Side-chain substitutions in a nanobody modelled against a Cyclobacteriaceae PIN domain-containing protein

The site on this PIN domain-containing protein from Cyclobacteriaceae mixes hydrophobic side chains with acidic and basic ones, across helices and their connecting loops. A binder had to cover the nonpolar surface without stranding the polar groups beside it. All structures and outcomes described here were computed, and none was measured.

Target sequence: MRYLLDTHVVLWIAFDDTQISQKARDILLTDDTEIYLSAISIWEICIKYRLGKLDLKNHTPETLVDGFKRNFECRFLDLEFDDAVSFFNLNADHHKDPFDRMLVWQALQHRLCIISNDEKIHAYKDTGLKLIW

Starting nanobody sequence: QVQLQESGGGLVQAGGSLRLSCAASAARSSFLIMGWYRQAPGKERAAAAAAWRDGTTYAADSVKGRFTISRDNAKNTVYLQMNSLKPEDTAVYYCAASLSLFGTVSYWGQGTQVTVSS

Residues are numbered sequentially along each chain, not by an antibody scheme. Substitutions always refer to the nanobody. Each mutant was built from and compared with the current lead, initially the starting design.

(1) F102Y altered a CDR3 phenylalanine that lay against target Ala14, Phe15, His59 and Leu64. The mutant outperformed the starting design in silico and became the current lead. Tyr102 retained a backbone hydrogen bond to Ala14 and contact with Phe15 and His59. A hydroxylated ring may suit this partly polar patch, although no new bond to the hydroxyl appeared.

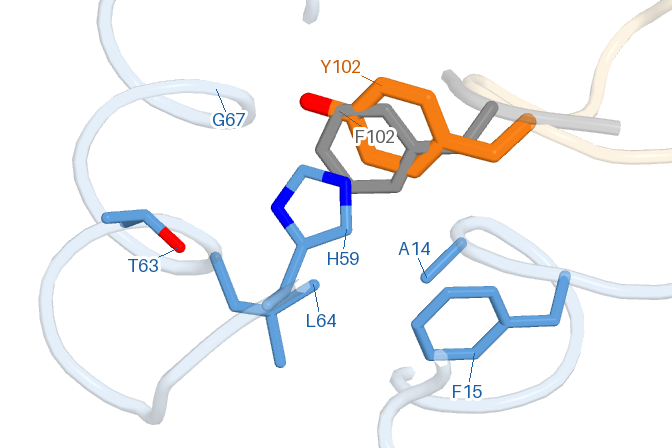
F102Y is shown with target Ala14, Phe15, His59 and Leu64, with the old side chain gray, the new one orange and target residues blue. Throughout, dashed lines are the polar contacts of just the one model drawn; the text counts only contacts that most of the models share.

(2) L32P in CDR1 and V105P in CDR3 replaced residues with no persistent target contact. The pair was predicted to stabilize the complex and was carried forward. Pro32 only grazed target Asn71 and Phe72, and Pro105 made no lasting contact, but nanobody Ser29 gained backbone hydrogen bonds to target Leu29 and Asp31. Either proline may have helped by restricting its loop's shape.

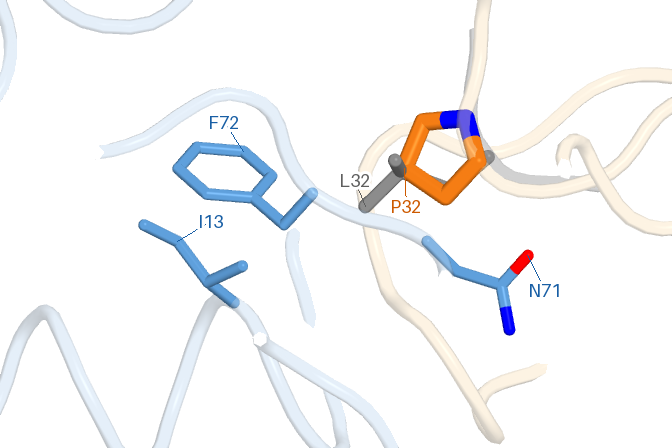
L32P is shown with target Ile13, Asn71 and Phe72.

(3) S98R replaced a CDR3 serine that hydrogen-bonded to target Asp17. Predicted binding was essentially unchanged, and the current lead stood. Arg98 merely brushed Asp17, so placing a positive charge near the carboxylate did not yield a salt bridge.

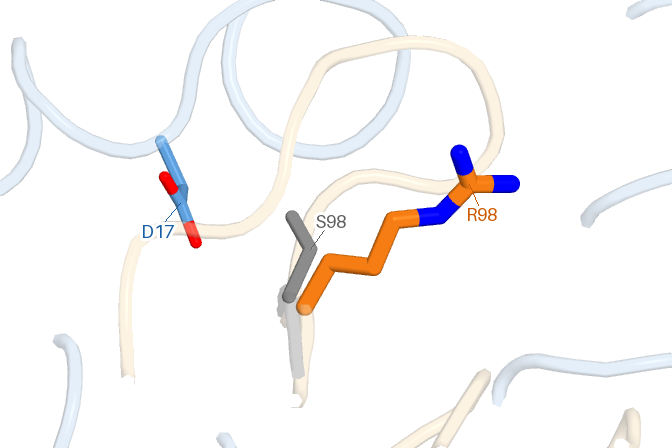
S98R is shown with target Asp17.

(4) T56K changed a CDR2 threonine in marginal contact with target Arg70. The mutant matched the current lead in silico and was not retained. Lys56 had no stable contact, suggesting that this position lay too far out to matter much.

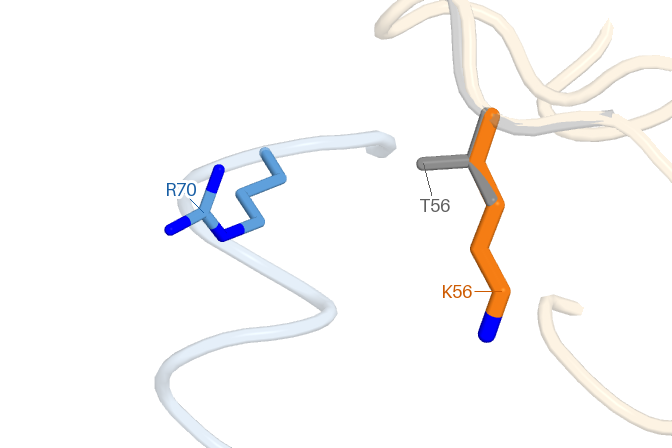
T56K is shown with target Arg70.

(5) S100L and S106R replaced CDR3 serines, the first resting against target Phe15 and Asp17, the second hydrogen-bonded to Asp17. This was a far poorer predicted binder and was discarded. Leu100 additionally reached target Asp16, while Arg106 formed a salt bridge with Asp17 but approached the like charge of target Arg25. Nanobody Leu99 lost its backbone hydrogen bond to Asp17. Crowding, repulsion or both probably outweighed the new ion pair.

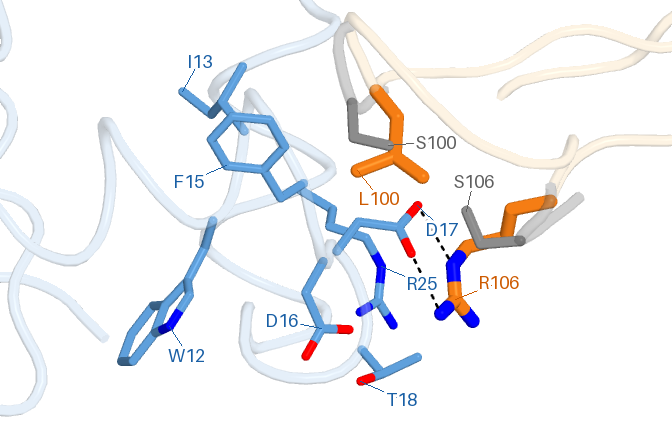
S100L and S106R are shown with target Phe15, Asp16, Asp17 and Arg25.

(6) Y58I changed a CDR2 residue without lasting target contact, and L101I a CDR3 leucine touching target Ala14, Gly67, Phe68 and Asn71. The mutant outperformed the current lead in silico and replaced it. Ile58 stayed clear of the target. Ile101 kept backbone hydrogen bonds to target Ile13 and Ala14, but its packing narrowed to Phe68. Nanobody Ser100 gained hydrogen bonds to the backbone of target Trp12, Asp16 and Asp17. The β-branched residue may have seated the loop better, though a contribution from Ile58 could not be excluded.

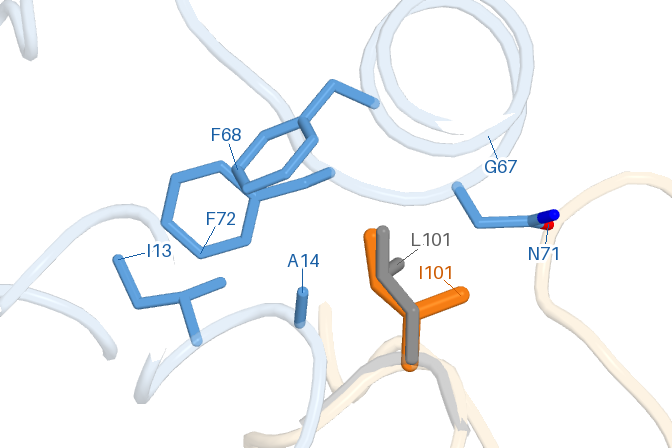
L101I is shown with target Ile13, Ala14, Gly67, Phe68 and Asn71.

(7) R28L removed a CDR1 arginine that touched target Thr30 and Asp31 and made a backbone hydrogen bond with target Leu29. It was paired with I101T, at the residue adjoining target Phe68. Together they were predicted to destabilize the complex and were dropped. Nanobody Leu28 disengaged, and Thr101 kept only the backbone bond to target Ile13. Threonine was plausibly too small and polar for Phe68, but the two effects were not separated.

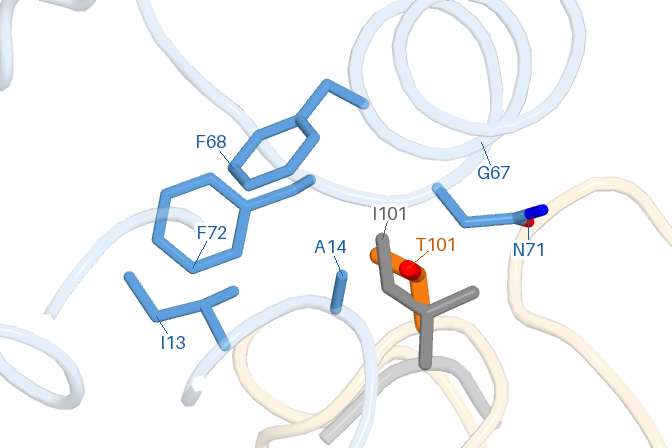
I101T is shown with target Ile13, Ala14 and Phe68.

(8) R28K changed the same arginine, while L99K replaced a CDR3 leucine lying against target Asp17, Arg25, Leu28 and Leu29. The mutant underperformed by a wide margin in silico and was set aside. Lys28 made only glancing contacts. Lys99 hydrogen-bonded to the backbone of target Leu28 but lost contact with Arg25, and nanobody Ser98 lost its bond to Asp17. A positive charge among leucines and near an arginine may have been costly.

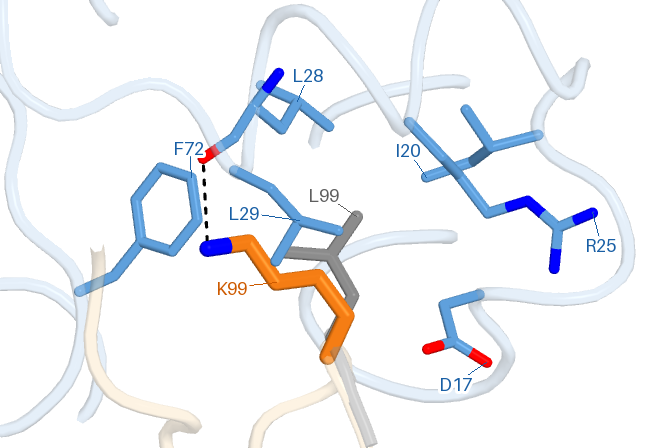
L99K is shown with target Asp17, Arg25, Leu28 and Leu29.

(9) F31L altered a CDR1 residue resting on target Leu29, and S106T a serine bonded to target Asp17. The prediction hardly moved, so the current lead remained. Nanobody Leu31 still covered Leu29, and Thr106 kept the hydrogen bond. Each replacement apparently preserved the relevant chemistry.

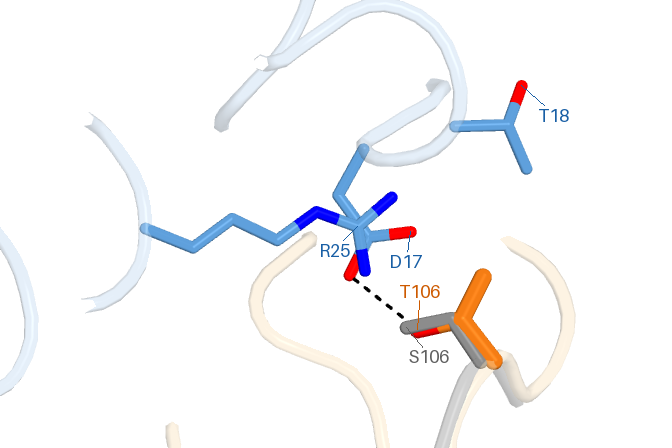
S106T is shown with target Asp17, Thr18 and Arg25.

(10) R53E and D54N changed CDR2 residues that formed salt bridges with target Glu73 and Arg70, respectively, and backbone hydrogen bonds to target Asn71. The combination was predicted to destabilize the complex severely and was not kept. Both salt bridges vanished: Glu53 scarcely reached Asn71, and Asn54 only hydrogen-bonded to it. Lost charge complementarity was the likely cause, although neither substitution was tested alone.

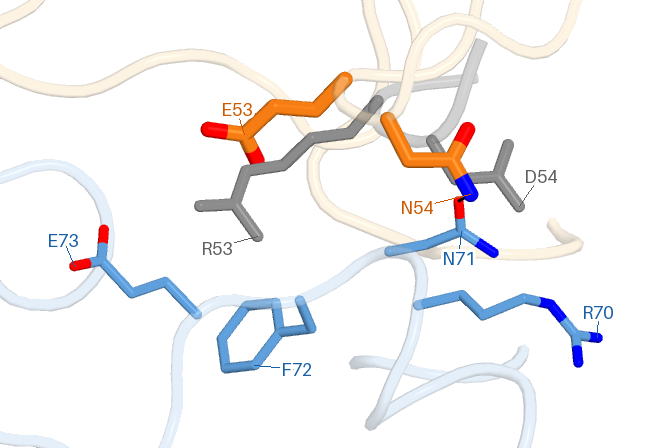
R53E and D54N are shown with target Arg70, Asn71 and Glu73.

(11) S98L returned to the CDR3 serine that hydrogen-bonded to target Asp17. The result was a much poorer predicted binder, leaving the current lead in place. Leu98 made no persistent contact, and nanobody Arg28 lost its backbone bond to target Leu29. Arginine at position 98 had given up the Asp17 bond without penalty in an earlier lead, so that loss alone was an insufficient explanation. A nonpolar branch may have fitted poorly near the carboxylate or distorted the loop.

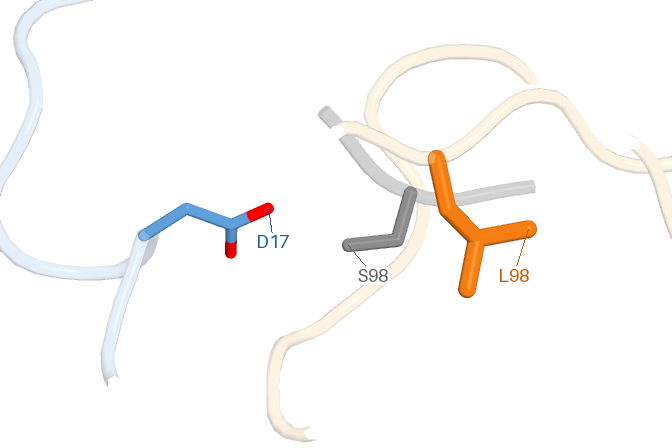
S98L is shown with target Asp17.

(12) R28Y placed an aromatic ring where arginine had engaged target Leu29, Thr30 and Asp31. The mutant performed on a par with the current lead in silico and was not adopted. Tyr28 only skimmed Leu29 and Asp31, implying that the arginine's contacts were largely dispensable.

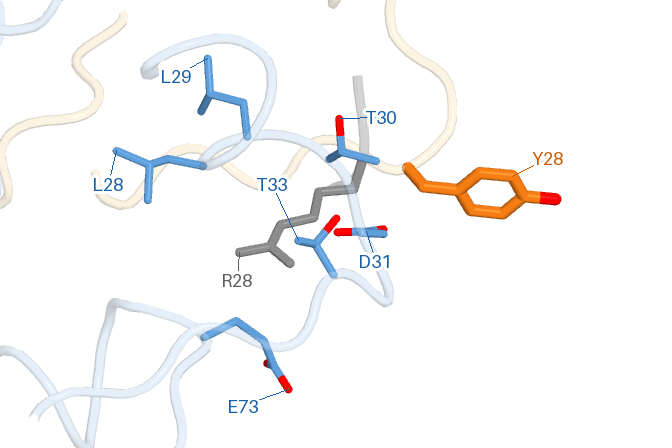
R28Y is shown with target Leu29, Thr30 and Asp31.

(13) P32I replaced the proline in light contact with target Asn71 and Phe72, and G103L a CDR3 glycine that grazed target Ala14 and Phe15. This mutant underperformed markedly in silico and was abandoned. Ile32 contacted Asn71 and Phe72 more fully, whereas Leu103 found no partner, and nanobody Arg28 and Arg53 each lost a backbone hydrogen bond. Proline and glycine have unusual backbone preferences, so removing either might have reshaped a loop.

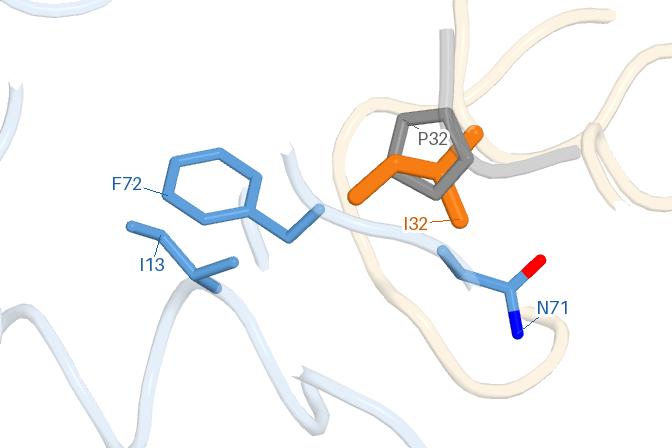
P32I is shown with target Ile13, Asn71 and Phe72.

(14) R28K, at the arginine beside target Leu29, Thr30 and Asp31, was combined with S30E, at a CDR1 serine just within reach of target Glu73. Predicted stability was about the same, and the current lead was kept. Lys28 reproduced the arginine's contacts and Glu30 had no lasting ones, while nanobody Arg53 exchanged its Glu73 salt bridge for a bond to the backbone of target Arg70. Tolerance of Lys28 here suggested that L99K was the main liability in mutant 8.

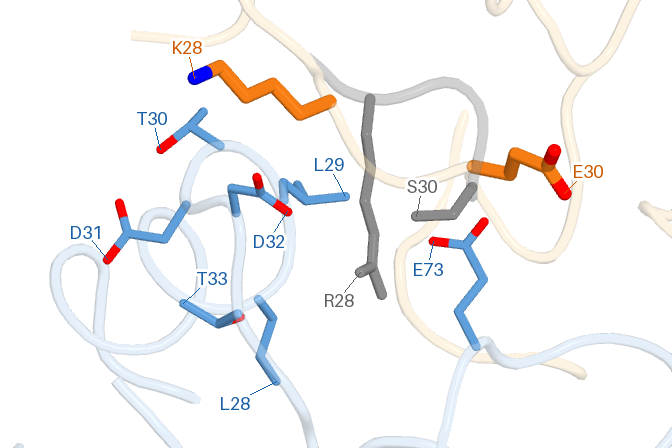
R28K and S30E are shown with target Leu29, Thr30, Asp31 and Glu73.

(15) S100G removed the hydroxyl bonded to the backbone of target Trp12, Asp16 and Asp17, and Y102W enlarged the ring adjoining target Phe15 and His59. The mutant was a poorer predicted binder and was not pursued. Trp102 extended its contacts to target Ala14, Leu64 and Gly67, but Gly100 made only a backbone bond to Asp17, and nanobody Ile101 lost its bond to Ala14. The wider aromatic contact may have failed to repay the missing hydrogen bonds, or may itself have displaced the loop.

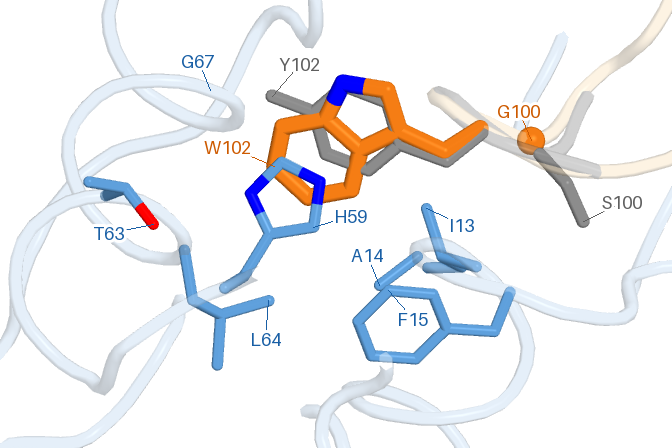
Y102W and S100G are shown with target Ala14, Phe15, His59, Leu64 and Gly67.

(16) I101L restored leucine beside target Phe68, and Y102G removed the ring resting on target Phe15 and His59. The pair was predicted to destabilize the complex strongly and was not carried forward. Leu101 regained its original contacts, Gly102 kept only the backbone bond to target Ala14, and nanobody Ser100 lost its bonds to target Trp12 and Asp16. Because earlier leads had accommodated Leu101, the missing ring was probably the larger factor.

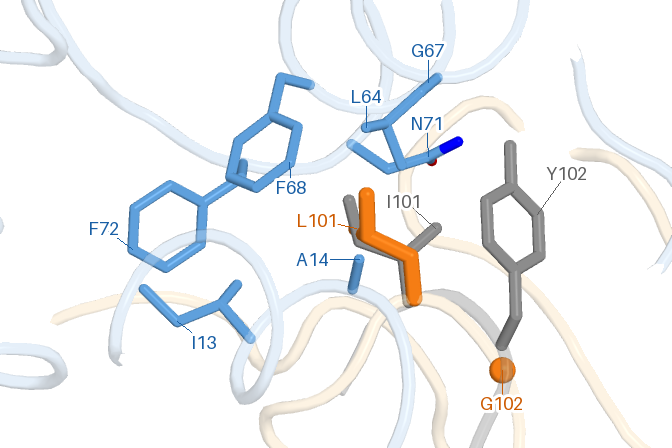
I101L and Y102G are shown with target Ile13, Ala14, Gly67 and Phe68.

Mutant 6 was the best design overall. Carrying L32P, Y58I, L101I, F102Y and V105P, it far outperformed the starting nanobody in silico, and its interface was predicted with confidence.

Final sequence: QVQLQESGGGLVQAGGSLRLSCAASAARSSFPIMGWYRQAPGKERAAAAAAWRDGTTIAADSVKGRFTISRDNAKNTVYLQMNSLKPEDTAVYYCAASLSIYGTPSYWGQGTQVTVSS

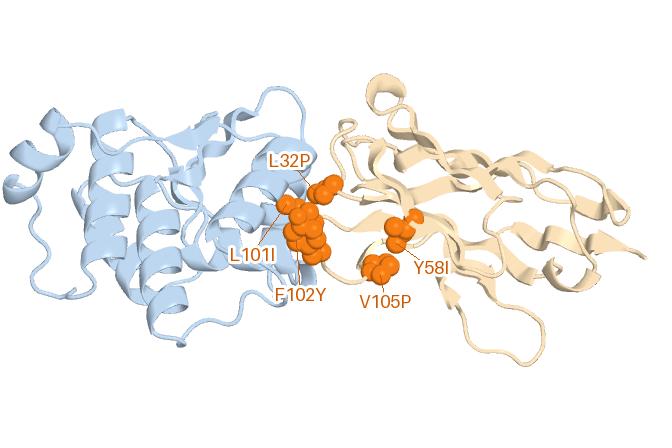
The final complex is shown with the target pale blue, the nanobody pale orange and side chains that differ from the start as orange spheres.

For this target, the predictions favored a CDR3 that combined hydrogen bonds to the segment from Trp12 to Asp17 with well-fitted hydrophobic contacts. The preferred nanobody residues were leucine at 99 against target Leu28 and Leu29, serine at 100 for the target backbone, isoleucine at 101 against target Phe68, and tyrosine at 102 against target Phe15 and His59. Small hydroxyl-bearing residues at nanobody positions 98 and 106 suited target Asp17. In CDR2, Arg53 and Asp54 complemented target Glu73 and Arg70 and held Asn71. The favored loops also carried Pro32, Gly103 and Pro105, whereas nanobody positions 28, 30, 31 and 56 allowed some variation.

The clearest single substitution to avoid was leucine at nanobody position 98. On evidence from paired substitutions, the predictions also disfavored positive charge near target Arg25, a polar residue at 101, replacement of Ser100, loss of the ring at 102, and removal of the CDR2 charge pairing. Wider side-chain contact did not by itself make a better predicted binder.